Side-chain swaps in an antibody against GreA

The target is transcription elongation factor GreA from Corynebacterium.

Target sequence: MADNQTTWLTQESFDRLNDELNALKANRPALAAEINERREEGDLKENGGYHAAREQQGQEEARIAYLEELLDSATIGEAPQESGVALVGSVVHIYYDGDEDDKETFLIGTRGLESSNPDLETYSTDAPLGAALVGAKEGETREYKSPTGDTISVTLVKAEPYDPDRDVPRAEQ

Starting Fv (VH and VL, each numbered sequentially): VH: QVQLVQSGAEVRKPGASVKVSCKASGDTFSDYIYSWVRQAPGQGLEWMGGIDPLLEMLNYAQAFQGRVTITANESTSTAYMELSSLRSEDTAIYYCARSDTLFSPFEYWGAGTLVTVSS VL: DIQMTQSPSTLSASIGDRVTITCRASEGIFDQLAWYQQKPGKAPKLLIYKASTLQSGAPSRFSGSGSGTDFTLTISSLQPDDFATYYCQQYANFPTTFGGGTKLEIK

Computed backbone of the complex, before any changes:
């Protein structure tokens, strides 16, 4: 739905990705020099080293472009420190009203925090469902009121830390 | 013998488009990077964008994003720059330039193409 | 974008003088800096790249120095052919950017 969604990152993930970005940029002169060295070998159509170096430059520039956009649009948030408890930044697996077939998986977020994975929905702690789950341990059942006033119970099956490095798309190496 | 031969001078009215060509010779076309740099009368040099024909990679300066289109035709060894929605301040000499790689200086330059935008 | 600040904008000098032109980058560009000479009605001509490497065919009276953010072009003994406009360029990042130019005039 949101066309310009903000990607959530921990400070640690942001710093690591930013270090990768800076390292790639710092490597531009060395890779340019390698391409030129291979060009001087001659017979470029049959020179696998030359073509590999040109392809590597393309891959690295694509990664740089991806990282620049990601980091420019990122919102910094705290990662959960443990699994097994539903916290802001946890991916939770639940089922409703005692019905283990009526299940859902989502990220518990706050204002401005969303998953970069389009298949993973985010619920805010400001919403009744998110508020009810915060602090729950695996196996606990919590209750909240629907907008129509019905009492809904939800059982936490699993809570694990959201890993933006696992869920952020990576350029092929 | 490396040469970059540009198309001739152009006159356009505001709002029109212009397309300038740059035919390269002396080396294999797709082994090099082709950029466009403009110079308004009495002004300095401004990079507009460039193309790596082998990787089909394009880079544009943000000031021209949405108005400039850079293309290449390997079979004719020719790079092109098209600038749309022309304004009087687009009056300039447009140079093509060649570099060895994406992050290399411009060793070879065309003679430039004067584009004049006036009503 | 990396801004390149070039000074002076105009320089008057006599044949035989030693001249120095400076270029400052708004952020570190390592040694990825080139110097160009441009005469009226002509395309720029590459003189120096990698901050200090003289281009093949360029006169040895031209030299470059610097790294990081501060760069200098020096002409050790000015010749008649050297009256032109000089530009620095960073090619470390997109968009590649040029200094504003230094017009070198005969005194």
């Amino acid at each position: 739905m949101a066309d310009n969604q903000t990607t959530w990152l921990t400070q640690e993930s942001f710093d690591r990705l930013n270090d990768e970005l800076n390292a790639l940029k710092a490597n531009r002169p060395a890779l340019a020099a390698e391409i030129n060295e291979r060009r001087e070998e001659g017979d470029l159509k049959e020179n696998g080293g030359y073509h590999a170096a040109r392809e590597q430059q393309g891959q690295e520039e694509a990664r740089i472009a991806y990282l620049e956009e990601l980091l420019d649009s990122a919102t910094i948030g705290e990662a959960p420190q443990e699994s097994g408890v539903a916290l802001v930044g946890s991916v939770v697996h639940i089922y409703y009203d005692g019905d283990e077939d009526d299940k859902e998986t989502f990220l518990i977020g706050t204002r401005g925090l969303e998953s970069s994975n389009p298949d993973l929905e985010t619920y805010s702690t400001d919403a009744p469902l998110g508020a009810a789950l915060v602090g729950a341990k695996e196996g606990e059942t919590r209750e909240y009121k629907s907008p129509t006033g019905d009492t809904i119970s939800v059982t936490l099956v699993k809570a694990e830390p959201y890993d933006p490095d696992r869920d952020v798309p990576r350029a092929e190496q | 013998q490396v040469q970059l031969v540009q198309s001739g001078a152009e006159v356009r009215k505001p709002g029109a488009s212009v397309k300038v060509s740059c035919k390269a010779s002396g080396d294999t076309f797709s082994d090099y990077i082709y950029s466009w740099v403009r110079q308004a009368p009495g002004q300095g040099l401004e990079w507009m964008g460039g193309i790596d024909p082998l990787l089909e990679m394009l880079n544009y300066a943000q000031a021209f994003q949405g108005r400039v289109t850079i293309t290449a035709n390997e079979s004719t060894s020719t790079a092109y720059m098209e600038l749309s929605s022309l304004r009087s301040e687009d009056t300039a000499i447009y140079y093509c330039a060649r570099s060895d790689t994406l992050f290399s200086p411009f060793e070879y330059w065309g003679a430039g193409t004067l584009v004049t935008v006036s009503s | 974008d990396i801004q390149m600040t070039q000074s002076p904008s105009t320089l008057s000098a006599s044949i035989g003088d030693r001249v120095t032109i400076t270029c400052r980058a708004s952020e570190g560009i390592f040694d990825q800096l080139a110097w160009y000479q441009q005469k009226p009605g002509k395309a720029p001509k590459l003189l120096i790249y990698k901050a200090s490497t003289l281009q093949s065919g360029a006169p040895s009276r031209f030299s470059g120095s610097g790294s990081g953010t501060d760069f200098t072009l020096t002409i050790s003994s000015l010749q008649p052919d050297d009256f032109a406009t000089y530009y620095c360029q960073q090619y470390a990042n997109f968009p590649t950017t040029f200094g504003g130019g230094t017009k070198l005039e005969i005194k």

Nothing here comes from experiment: every structure and every effect on binding is a computed prediction.

Mutant 1. VH S104F replaces a serine in CDR-H3 that only grazes the target's A32 and N36. If we introduce this swap, the prediction is tighter binding. The phenyl ring rests against both residues, probably covering helix surface that serine is too short to reach. Nearby, VH D100 gains a hydrogen bond to GreA N36 and a salt bridge with R39, and VH T101 a hydrogen bond to Q57. The mutant becomes the working design.

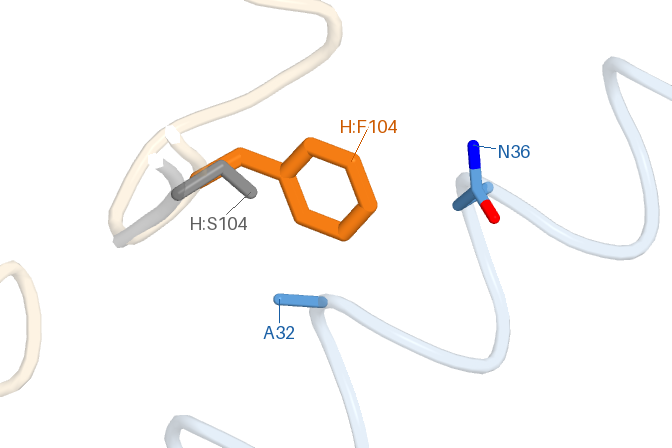
VH S104F beside GreA A32 and N36, with the old side chain in gray, the new one in orange and target residues in blue. Each close-up shows one of several predicted models, with close polar atoms joined by dashes; some don't hold up in repeat predictions, and the text doesn't count them.

Mutant 2. VH T101Y alters a CDR-H3 threonine that lies against GreA A32 and I35 and hydrogen-bonds to Q57. For this variant, the predicted affinity declines sharply. No reliable bound arrangement emerges, so the tyrosine's contacts are unknown, though its ring may be too large for the space between the target's helices. T101 stays.

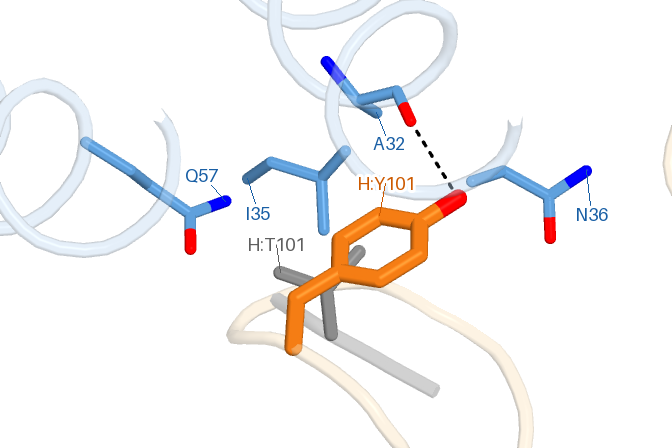
VH T101Y with GreA A32, I35, N36 and Q57.

Mutant 3. VL N93D changes a CDR-L3 asparagine that hydrogen-bonds to GreA R28. Applied to the working design, the swap is predicted to favor binding. Aspartate has nearly the same shape but carries a negative charge, and forms salt bridges with both K25 and R28. These apparently outweigh its closeness to the target's like-charged E68. The VL A92 backbone also picks up a hydrogen bond to R28, while VH D100 loses its recently gained bonds to N36 and R39. D93 joins the working design.

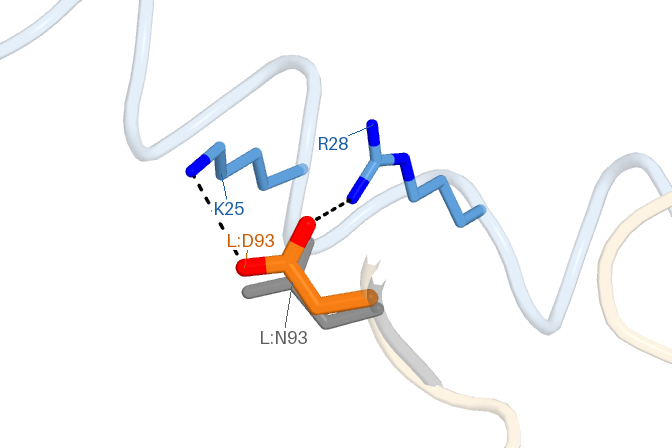
VL N93D with GreA K25 and R28.

Mutant 4. VH D100E lengthens a CDR-H3 residue that leans on GreA R39 and hydrogen-bonds to it through the backbone. As far as modelled binding goes, the swap is neutral. Glutamate preserves both contacts and adds a salt bridge with R39. An ion pair must pay for the water it displaces and the flexibility it removes, which may explain the lack of gain. D100 is retained.

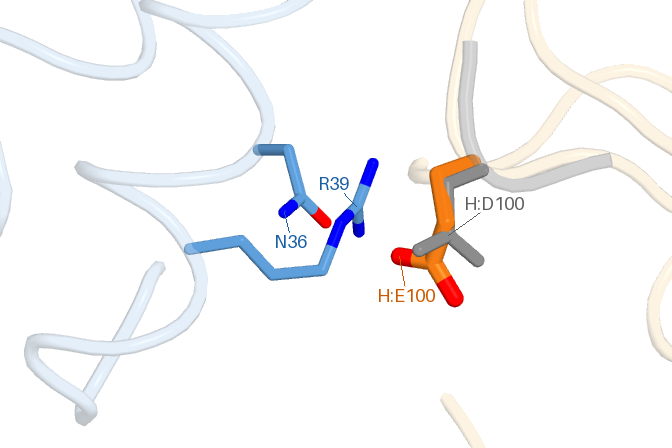
VH D100E with GreA N36 and R39.

Mutant 5. VH Y32F removes the hydroxyl from a CDR-H1 ring that lies against GreA R39. Given this swap, the model expects essentially unaltered binding. Phenylalanine meets the arginine just as tyrosine does, suggesting that the hydroxyl contributes little. The side-chain bonds from VH D100 to N36 and R39 return, with no evident benefit. The working design keeps Y32.

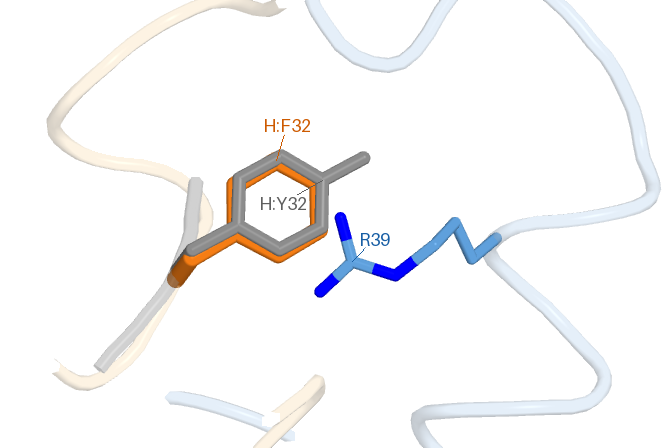
VH Y32F beside GreA R39.

Mutant 6. VH L102S replaces a CDR-H3 leucine that presses against GreA Q57 and also makes a backbone hydrogen bond to it. If we introduce serine, we see much looser binding in the model. The new residue only brushes A32 and Q57, and the backbone bond is gone. Leucine's nonpolar bulk probably both covers the target surface and holds the loop in position to make that bond. L102 stays.

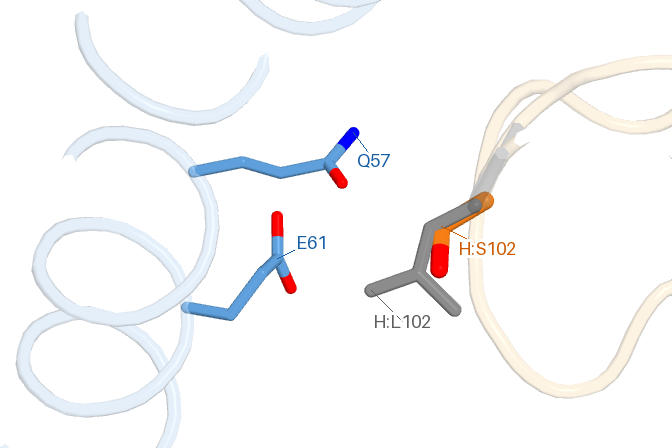
VH L102S with GreA Q57 and E61.

Mutant 7. VL D93Y puts an aromatic ring in place of the aspartate that pairs with GreA K25 and R28 and lies near E68. For this variant, the computed affinity falls steeply. The model cannot place the antibody with any certainty, so there are no new contacts to interpret. Loss of the negative charge and added bulk are both plausible causes. The swap is dropped.

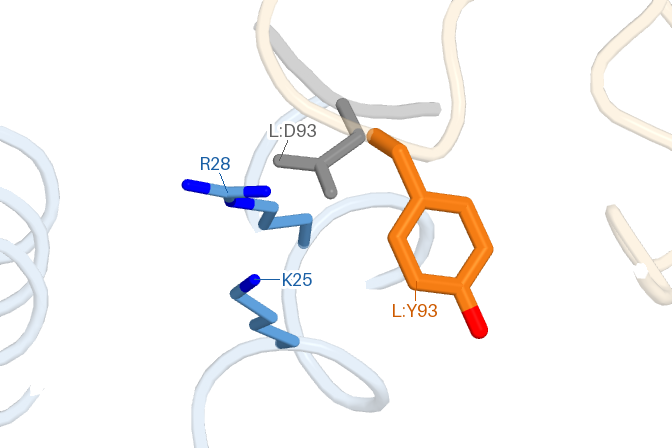
VL D93Y, laid onto the earlier design's pose, with GreA K25 and R28.

Mutant 8. VL D93Q exchanges the same aspartate, the partner of GreA K25 and R28, for a slightly longer, neutral amide. Applied to the working design, it is predicted to disfavor binding. Glutamine makes only glancing contact with R28, and both salt bridges disappear, as does the backbone bond from VL A92 to R28. VH D100 regains its bonds to N36 and R39 without making up the loss. Since asparagine, glutamine and tyrosine all trail aspartate, charge is the likely requirement at this position. D93 remains.

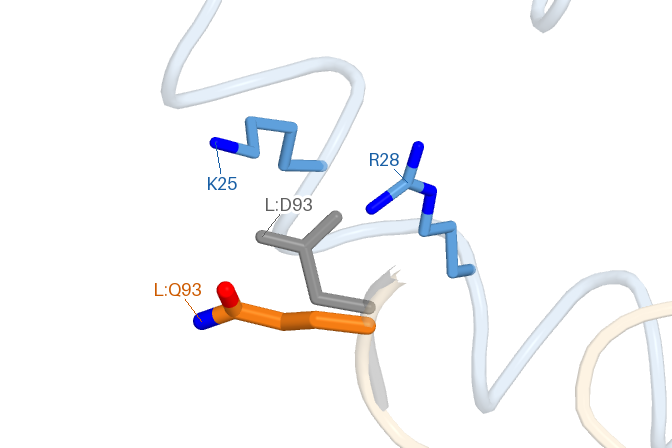
VL D93Q with GreA K25 and R28.

Mutant 9. VH F103W enlarges a CDR-H3 ring that sits against GreA R28 and E61. For predicted binding to the target, the swap is neutral. Tryptophan keeps both contacts and adds a hydrogen bond to E61, which VH L102 now touches as well. However, L102 loses its backbone bond to Q57, and VH M57 its contact with G58, so gains and losses may cancel. F103 is kept.

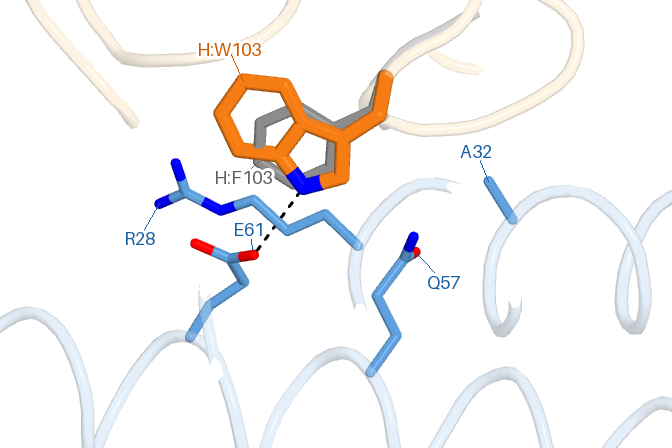
VH F103W with GreA R28, A32, Q57 and E61.

Mutant 10. VH T101I replaces the threonine that now touches GreA A32 and hydrogen-bonds to Q57. Given this swap, the model expects greatly diminished binding. Isoleucine contacts A32 and I35 but has no hydroxyl to offer Q57. It is also larger than threonine, so crowding may compound the loss of the polar contact. T101 stays.

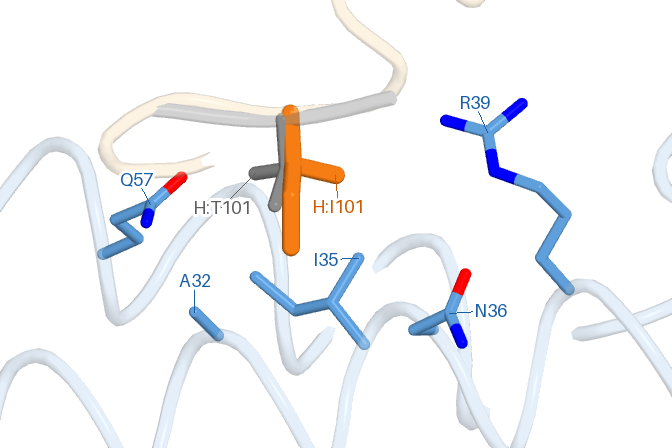
VH T101I with GreA A32, I35, N36, R39 and Q57.

Mutant 11. VH T101E puts a longer, charged side chain at the same site beside GreA A32 and Q57. If we introduce it, the predicted binding is far looser. Glutamate touches A32 and I35 and does hydrogen-bond to Q57, yet VH L102 loses its backbone bond to Q57 and VH F104 its contact with A32. A bond to Q57 is therefore not enough. All three replacements are larger than threonine, which suggests a tight site where extra size disturbs the loop. The working design is unchanged.

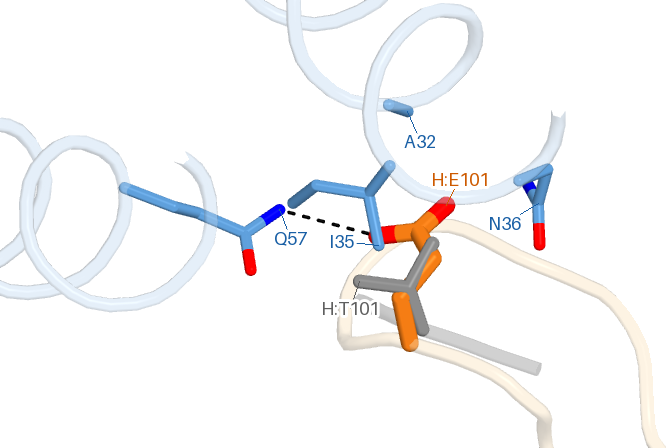
VH T101E with GreA A32, I35, N36 and Q57.

Mutant 12. VH L54Y and VL A92Q are made together. The leucine, in CDR-H2, lies against GreA R54, and the alanine, in CDR-L3, hydrogen-bonds to R28 through its backbone. For this double variant, the predicted affinity improves. VH Y54 rests on the target's R54 and E55 and hydrogen-bonds to E55. VL Q92 keeps the bond to R28 and adds one to the backbone of K25. Elsewhere, VH D31 gains a salt bridge with R54, and VH M57 loses contact with G58. Each new side chain reaches an additional polar partner and may help, but their contributions cannot be separated. Both enter the working design.

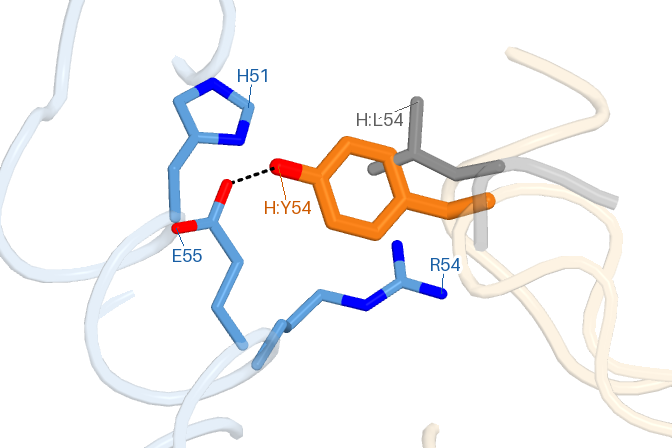
VH L54Y with GreA H51, R54 and E55.

Mutant 13. VH Y54E and VL Q92E introduce two acids, replacing the tyrosine that meets GreA R54 and E55 and the glutamine that bonds to K25 and R28. Applied to the working design, the pair disfavors binding in the model. VH E54 stays against R54 and forms a salt bridge with it, but loses E55. VL E92 keeps the backbone bond to R28 and touches P29, but loses the bond to K25. Unlike the old side chains, a carboxylate cannot donate a hydrogen bond, which may account for both lost bonds. Either swap or both could cause the decline, and neither is kept.

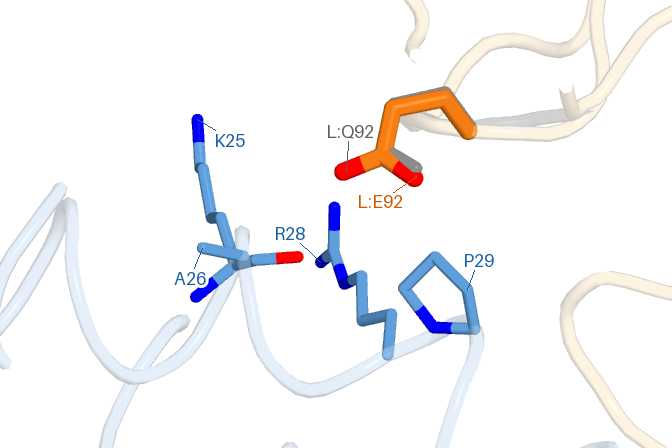
VL Q92E with GreA K25, A26, R28 and P29.

Mutant 14. VH D31E extends a CDR-H1 aspartate that has a salt bridge with GreA R54 and a backbone hydrogen bond to R39. As far as computed binding goes, the swap makes little difference. Glutamate retains both interactions, touches L44 and Y50, and hydrogen-bonds to Y50. The contacts do not explain why these additions bring no gain. D31 stays.

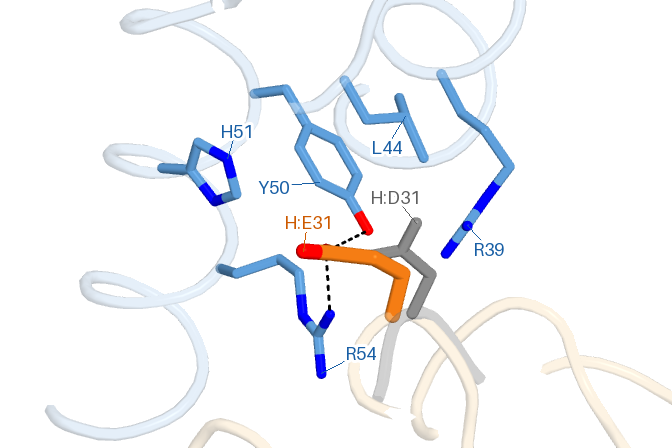
VH D31E with GreA R39, L44, Y50, H51 and R54.

Mutant 15. VH D100S removes the charge from a residue whose only present contact is a backbone hydrogen bond to GreA R39. Given this swap, the model expects binding to be about the same. Serine preserves the bond, although VH F104 loses contact with A32. Aspartate, glutamate and serine perform alike here, so the backbone probably matters more than the side chain. D100 is retained.

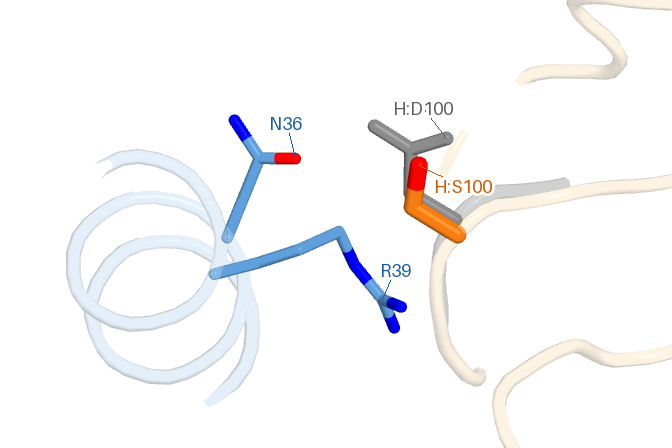
VH D100S with GreA N36 and R39.

The best design overall is mutant 12, which carries VH L54Y and S104F with VL A92Q and N93D. Its interface is modelled with confidence, and it is predicted to bind far better than the starting antibody.

Final sequence: VH: QVQLVQSGAEVRKPGASVKVSCKASGDTFSDYIYSWVRQAPGQGLEWMGGIDPYLEMLNYAQAFQGRVTITANESTSTAYMELSSLRSEDTAIYYCARSDTLFFPFEYWGAGTLVTVSS VL: DIQMTQSPSTLSASIGDRVTITCRASEGIFDQLAWYQQKPGKAPKLLIYKASTLQSGAPSRFSGSGSGTDFTLTISSLQPDDFATYYCQQYQDFPTTFGGGTKLEIK

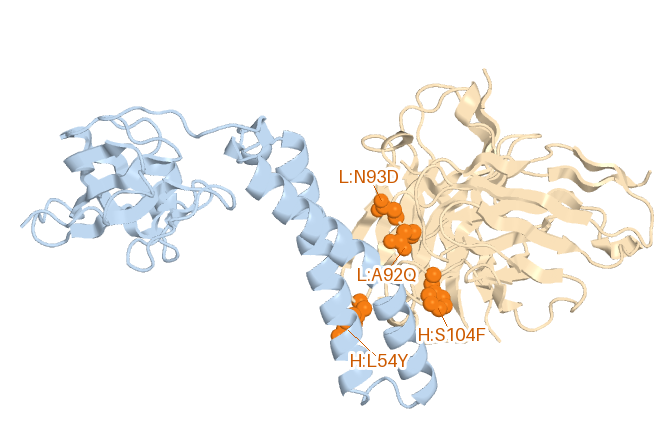
The whole final complex, with GreA in pale blue, the antibody in pale orange and the side chains that differ from the start as orange spheres.

Against this largely helical face of GreA, the predictions favor a closely fitted CDR-H3: a small threonine at VH 101 beside the target's A32 and Q57, a nonpolar leucine at VH 102 against Q57, and aromatic rings at VH 103, against R28 and E61, and VH 104, against A32 and N36. In VL, they favor aspartate at 93 to pair with the target's K25 and R28. Tyrosine at VH 54 and glutamine at VL 92, both able to donate hydrogen bonds, are favored as a pair.

The positions facing the target's R39 are more tolerant: VH 31 accepts either acid, VH 32 tyrosine or phenylalanine, and VH 100 an acid or serine. The changes to avoid are enlarging VH 101, shrinking VH 102 to serine, removing the charge at VL 93, and placing acids at VH 54 and VL 92 together. An extra salt bridge or hydrogen bond is no guarantee of tighter predicted binding, especially when existing contacts are lost in making it.